# Reading a nanobody interface, one edit at a time

How can a binder grip a surface where greasy and charged side chains sit side by side? On our target, an antibiotic biosynthesis monooxygenase from Alphaproteobacteria, helices mix leucines with glutamates and a lysine, beside a proline-rich loop. Burying the nonpolar groups pays, but stripping water from a charge is costly unless it finds a partner.

Target sequence: MSKHALFLHHRTKPGARDAVQQVWQKHMQPAIEANEGHEVYVYSFGIGPDTICAFQVYGSAEDANAFLKIPAYLAYELEVAPLLDGPPHVEVLRPQWIKGKSFAQPGPVKL

Starting nanobody (VHH): QVQLQESGGGLVQAGSSLRLACAATGSISEVLLNGWYRQAPGKQRGMVAIITGEGNTGYADSVKGRFTISRDNAKNTVYLQMNSLKPEDTATYYCHALFIDEDDEDGDAGFYWGQGTQVTVSS

Co-folded model of the target and the binder:
Amino acid sequence: MSKHALFLHHRTKPGARDAVQQVWQKHMQPAIEANEGHEVYVYSFGIGPDTICAFQVYGSAEDANAFLKIPAYLAYELEVAPLLDGPPHVEVLRPQWIKGKSFAQPGPVKL
Amino acid sequence: QVQLQESGGGLVQAGSSLRLACAATGSISEVLLNGWYRQAPGKQRGMVAIITGEGNTGYADSVKGRFTISRDNAKNTVYLQMNSLKPEDTATYYCHALFIDEDDEDGDAGFYWGQGTQVTVSS
């Protein structure tokens, strides 16, 4: 019934942000592209050099929990953790209003 | 409400062993991941070891071969066996857990941290 969102903020070790993105591209990007449960996923660099944010919307909490169980997520966690400077900040959110501009099919964003 | 309590820290000589325990209490339906993190003075909290609900493990390079993470599902307790301790292992050790709480209306996973236990290794 209610949509379920996550806001994740990661601080990387100095100089490690590109390496963190490469781990994400290896494990997370293909899994997210294939996951019907993800309605929105935005992977962003912070304006500063050592931060990454990921904002996600799922159709339900059940869909979000299902993604956390997949091997790709657990592989990502294991491989990325040594590159991070502290644990990620994670906040669970309930979206109250959403506007999308336009969107393609699930998959890589061109442009 | 889920709570995590660490135990087993202390002051030891280099080369010694310690076993940390982290007991979880509360309404827990599914364990997705447990972990141990540590924070030394002037540093950020860093990963030490992770264990998944399926039993897959991962370790920081600095502790691999010396530390072992394990879980006793009957006691809802995760352990960190720390062998061949070095002064560089001195830190506050924090237990981390990701659980699904079936009693939650939406079935949301919970992200939990313990309060920490001090490990001090003297040379």

Numbering is sequential along each chain, with no antibody scheme applied. All structures and binding effects here are model predictions, and experiments might disagree. Each mutant is compared with the baseline, the best design so far.

## G58N

Binder G58, in CDR2, only grazes target L78. There is reason to expect that G58N makes binding stronger, and it becomes the baseline.

The asparagine hydrogen-bonds to the backbone of target L78 and packs against L78 and P82. Its small amide probably helps by doing both jobs where glycine offers no side chain.

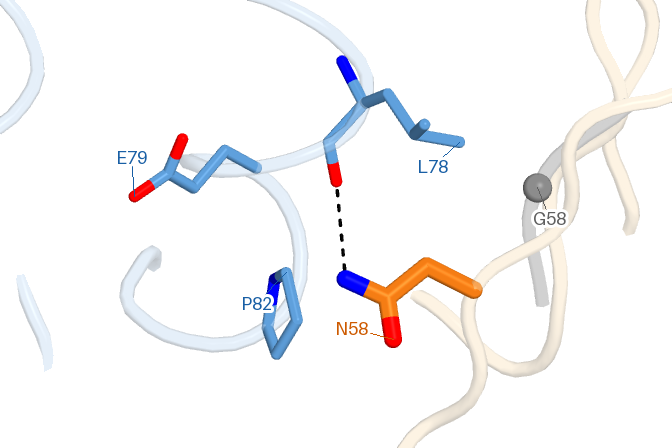
G58N near target L78, E79 and P82, with the old side chain in gray, the new in orange and target residues in blue. The close-ups each come from a single predicted structure, whose polar contacts are dashed; the text counts only contacts that most of the models share.

## N58F + I100Q

Binder N58 makes the contacts just described, while I100, in CDR3, lies against target N65, L68 and K69. The prediction for N58F + I100Q: a far worse binder. The baseline stays.

The mutant has no reliable modelled pose, so we cannot read its contacts. Phenylalanine cannot supply the amide's hydrogen bond, but either edit could be responsible.

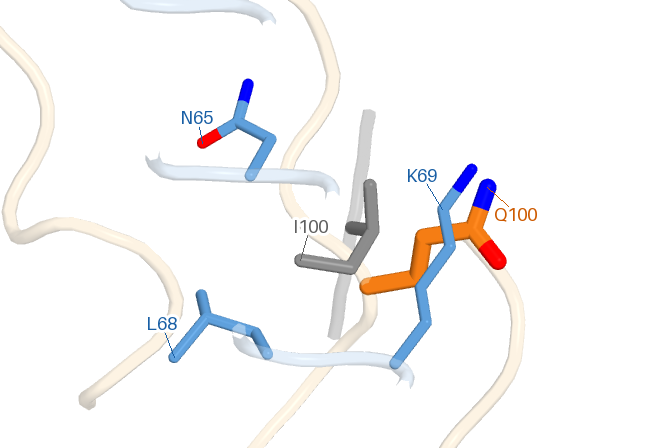
I100Q with target N65, L68 and K69.

## L33S + D101Y

Binder L33, in CDR1, rests against target E77, and D101 has no lasting contact. L33S + D101Y makes predicted binding weaker, so both edits are dropped.

Serine hydrogen-bonds to target E77, and tyrosine just brushes target N65. A hydrogen bond that water could equally provide may be poor payment for leucine's packing, though the edits are not separated.

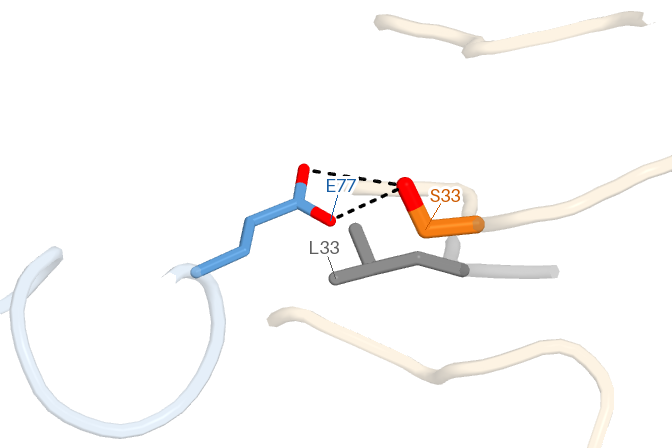
L33S beside target E77.

## E105G

Binder E105, in CDR3, lightly touches target E62. There is reason to expect that E105G leaves binding about the same, and the baseline stands.

Glycine makes no steady contact, and binder D106 loses its salt bridge to target R94. Neither interaction appears to contribute much.

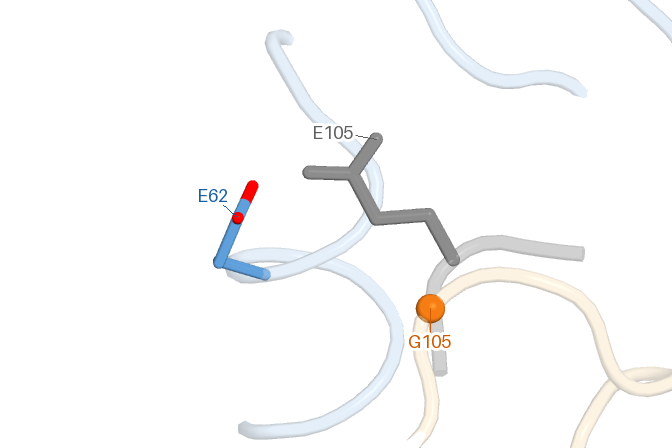
E105G near target E62.

## G53N + I100D

Binder G53, in CDR2, has no regular partner, while I100 packs against target N65, L68 and K69. The prediction for G53N + I100D: a better binder. Both edits enter the baseline.

N53 merely skims target L74. D100 hydrogen-bonds to target N65 and forms a salt bridge with K69 while still packing against it. Pairing with the lysine is the likelier explanation, although no mutant isolates it.

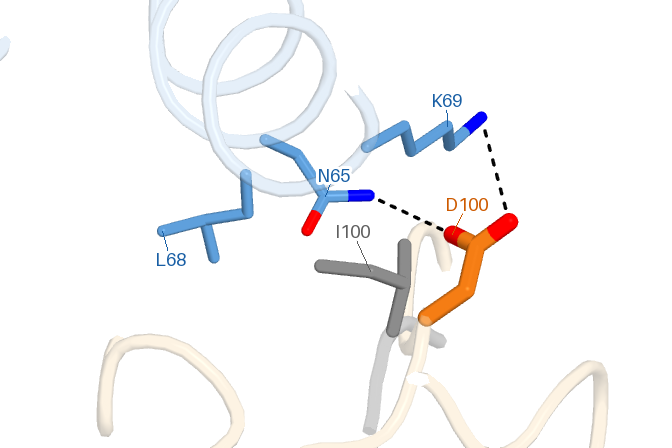
I100D with target N65, L68 and K69.

## T52I + N58H

Binder T52 and N58 both contact target L78, with N58 also bonding to its backbone and touching target P82. T52I + N58H makes predicted binding much weaker and is discarded.

Both new residues keep the packing, but histidine loses the hydrogen bond. Both replacements of N58 thus accompany large losses, which suggests that the amide's fit matters, though each comes with a second edit.

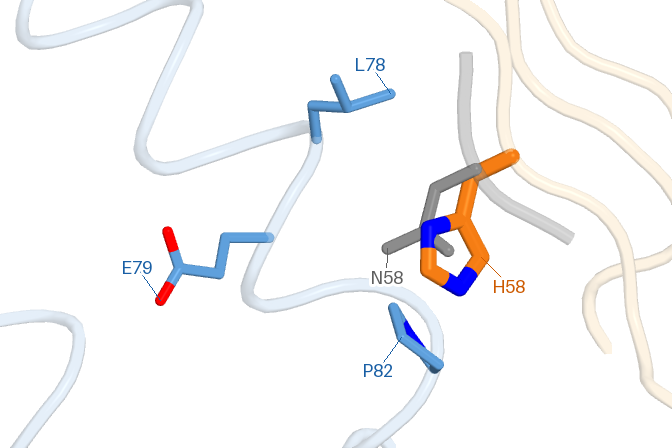
N58H near target L78, E79 and P82.

## D100E + F111L

Binder D100 engages target N65 and K69, while F111, in CDR3, grazes target Y73. There is reason to expect that D100E + F111L makes binding weaker, so the baseline holds.

E100 still packs on target K69 but loses the salt bridge and the hydrogen bond to N65. L111 has no steady contact, and binder L32 and L33 lose some packing. Glutamate's extra methylene may misplace the charge, and losing the aromatic ring may also count.

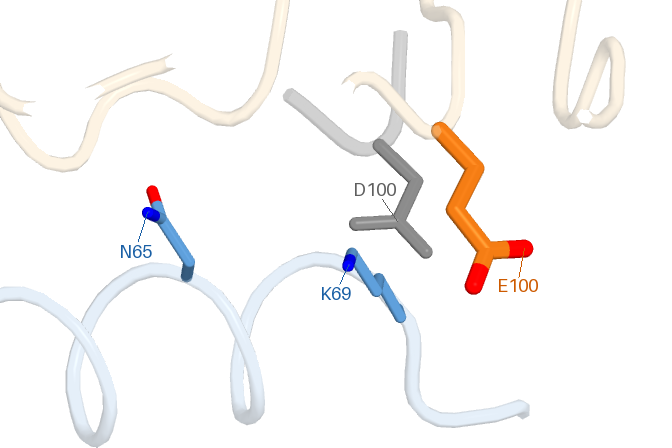
D100E with target N65 and K69.

## L32I + N56I

Binder L32, in CDR1, sits against target L68, K69 and L74, while N56, in CDR2, scarcely reaches target L78. The prediction for L32I + N56I: a far worse binder. Neither edit is kept.

I32 loses target K69, and I56 gains packing on target L78. Isoleucine branches closer to the backbone than leucine and may fit poorly, but these small contact changes do not explain so large a drop.

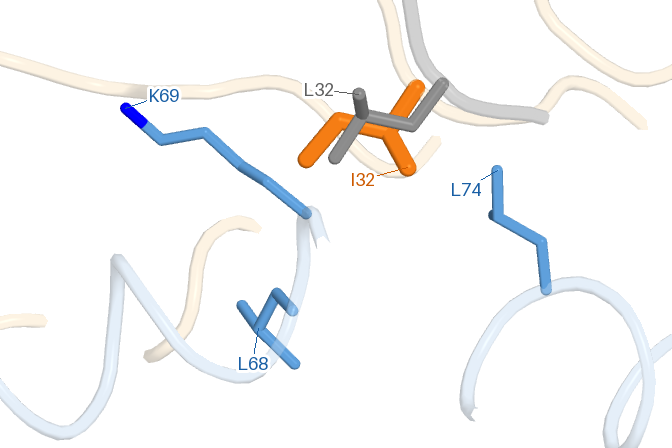
L32I among target L68, K69 and L74.

## E102D + G107S

In CDR3, binder E102 forms a salt bridge with target K69, and G107 brushes target V92. E102D + G107S makes predicted binding about the same, leaving the baseline unchanged.

D102 retains the salt bridge, and S107 only grazes target H4 and V92. Position 102 seems to accept an acid of either length.

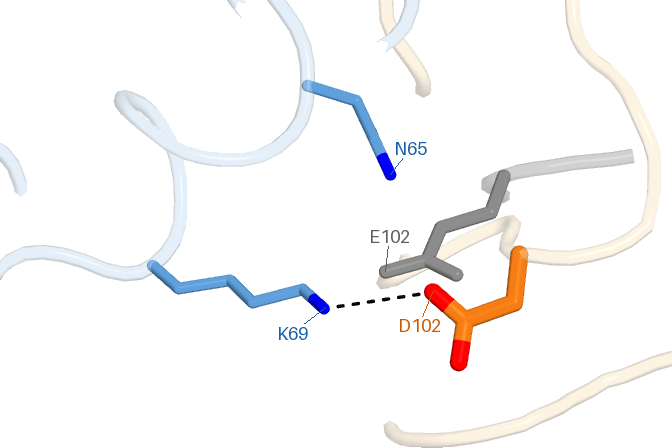
E102D near target N65 and K69.

## A109V + F111Y

Binder A109, in CDR3, has glancing contact with target L68 and V92, as F111 does with target Y73. There is reason to expect that A109V + F111Y makes binding stronger. This mutant becomes the baseline.

Valine packs against target N65, L68 and K69, while tyrosine hydrogen-bonds to target Y73 and E77. Binder L32 gives up target L68. Added nonpolar bulk and a well-placed hydroxyl could each help, and we cannot divide the credit.

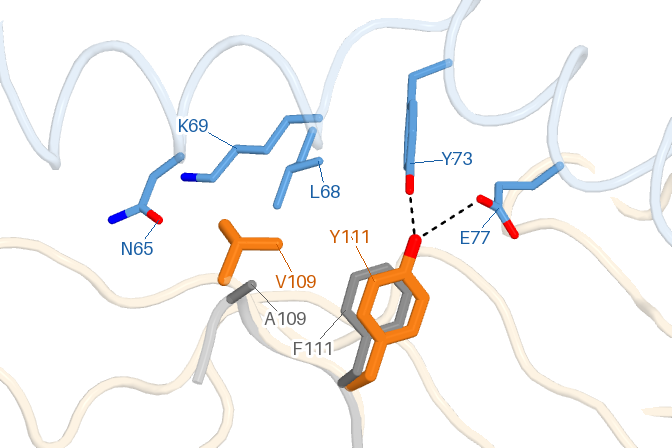
A109V + F111Y with target N65, L68, K69, Y73 and E77, the old binder overlaid on the new pose.

## L33F

Binder L33 packs against target E77. The prediction for L33F: a worse binder. Leucine stays.

Phenylalanine keeps that contact, but binder L32 shifts from target L74 to L68, and V109 loses its packing on target N65. The broad ring probably disturbs its neighbors' fit.

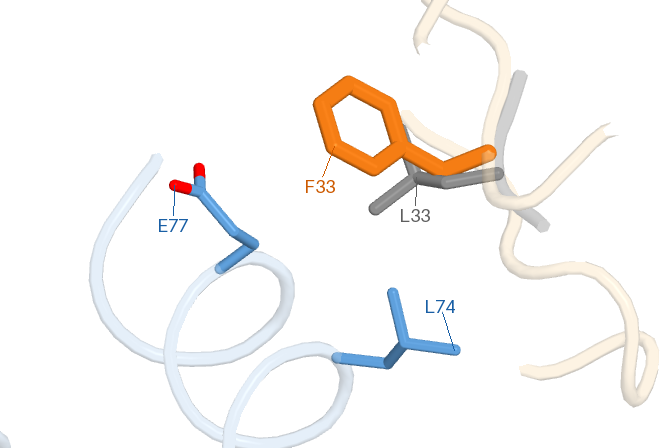
L33F beside target L74 and E77.

## F99L + G107S

Binder F99, in CDR3, has no steady contact, and the G107 backbone now hydrogen-bonds to target N65. F99L + G107S makes predicted binding stronger, and both edits are carried forward.

L99 also lacks a partner, and S107 keeps the same bond, so the contacts do not explain the gain. Loop shape may matter, but G107S brought no clear benefit in its earlier pairing.

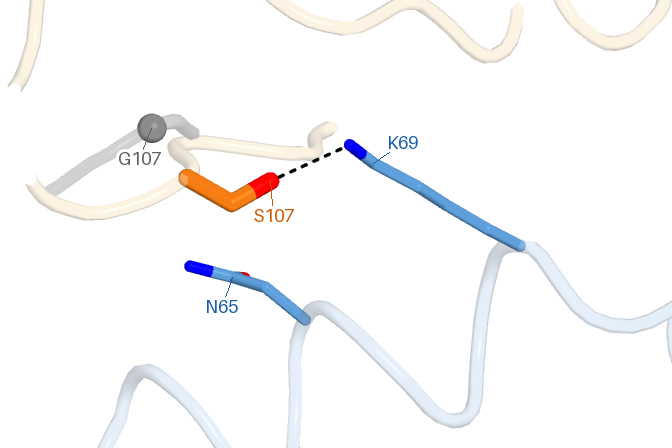
G107S near target N65 and K69.

## D103V + D104P

Neither binder D103 nor D104, both in CDR3, holds steady contact with the target. There is reason to expect that D103V + D104P makes binding weaker, so the aspartates remain.

V103 stays clear of the target, and P104 packs on target N65. However, binder S107 and V109 lose their backbone hydrogen bonds to N65, and V109 its packing there. Proline's rigidity may reshape the loop.

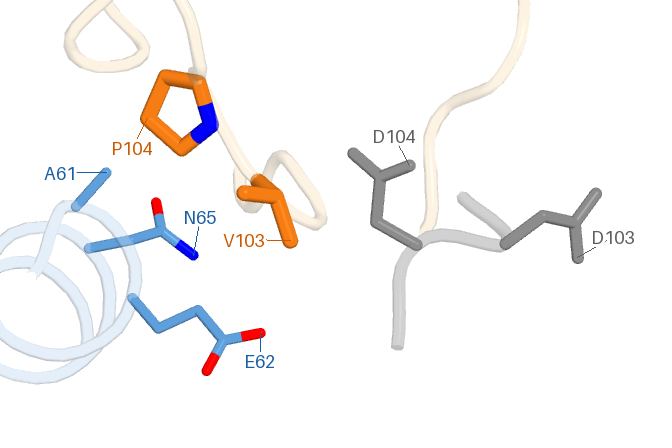
D103V + D104P near target A61, E62 and N65, the old binder overlaid on the new pose.

## D108T + V109W

Binder D108 skims target N65, while V109 bonds to N65 through its backbone and packs on target N65, L68 and K69. The prediction for D108T + V109W: a worse binder. The baseline is retained.

T108 brushes target V92. Tryptophan reaches target L6, A64, L68, Y73 and V90 and hydrogen-bonds to the A64 backbone, but binder positions 107 and 109 lose their bonds to N65. The large ring may gain its contacts by displacing the loop.

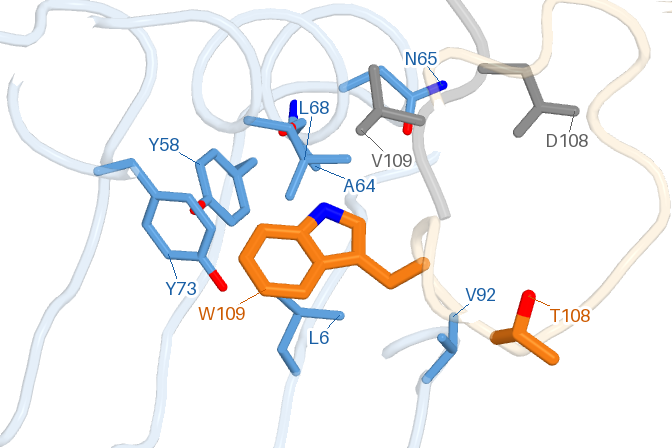
D108T + V109W with target L6, Y58, A64, N65, L68, Y73 and V92, the old binder overlaid on the new pose.

## Y59H + D108S

Binder Y59 lightly touches target P82, as D108 does target N65. Y59H + D108S makes little difference to predicted binding and is not adopted.

H59 has no lasting contact. S108 gains a hydrogen bond to target N65 as binder S107 loses one, perhaps an even trade.

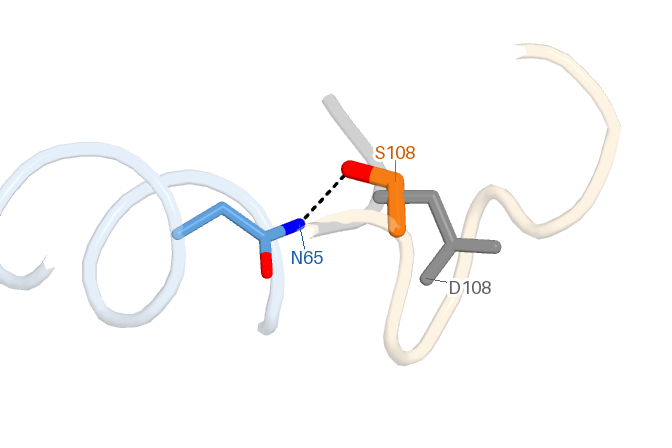
D108S beside target N65.

## L33I + L98I

Binder L33 packs on target L74 and E77, and L98, in CDR3, on target Y73. There is reason to expect that L33I + L98I makes binding weaker, so both leucines stay.

I33 keeps the same partners, while I98 trades target Y73 for E77. Exchanging an aromatic neighbor for a charged one may suit a nonpolar side chain poorly, though either edit could contribute.

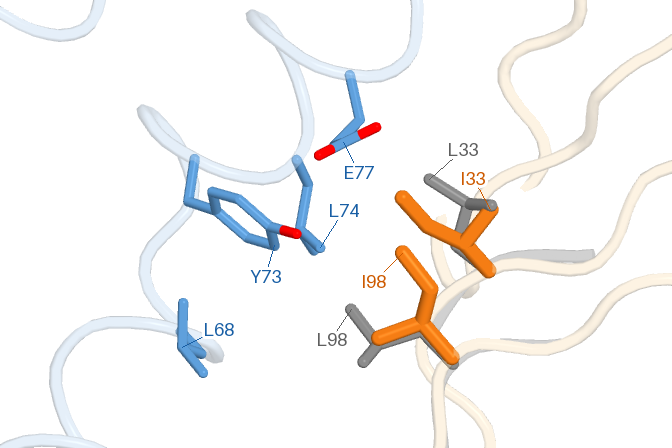
L33I + L98I with target L68, Y73, L74 and E77.

## What this target wants

The best design combines G53N, G58N, F99L, I100D, G107S, A109V and F111Y. It has a confidently modelled interface and is predicted to bind far better than the starting nanobody.

Final sequence: QVQLQESGGGLVQAGSSLRLACAATGSISEVLLNGWYRQAPGKQRGMVAIITNEGNTNYADSVKGRFTISRDNAKNTVYLQMNSLKPEDTATYYCHALLDDEDDEDSDVGYYWGQGTQVTVSS

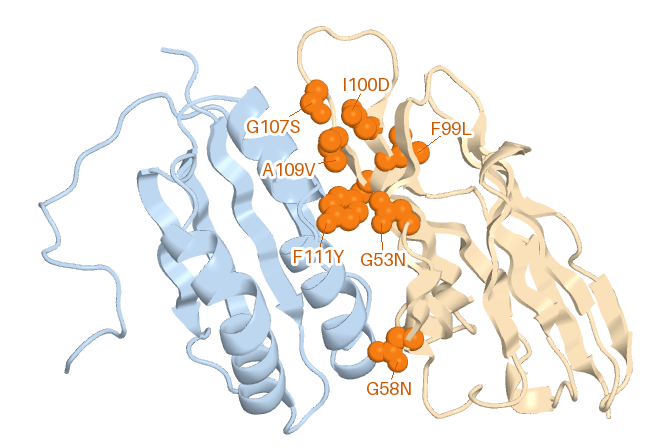
The final complex, with the target in pale blue, the binder in pale orange and side chains changed from the start as orange spheres.

The predictions favor moderate nonpolar side chains against the target's helices: leucines at binder 32, 33 and 98, and valine at 109. Binder M47, I50 and T52 cover the patch of target L78, A81 and P82, while framework Y37 and W113 cover target P87. Of these five, only T52 is ever varied.

They also favor precisely placed polar groups: asparagine at binder 58 for the target L78 backbone, aspartate at 100 for target K69, tyrosine at 111 for target Y73 and E77, and a CDR3 backbone that reaches target N65.

They argue against rings at binder 33 and 58, tryptophan at 109, proline at 104, and treating leucine and isoleucine as interchangeable. Most of these preferences come from paired edits, so hold each one as an inference.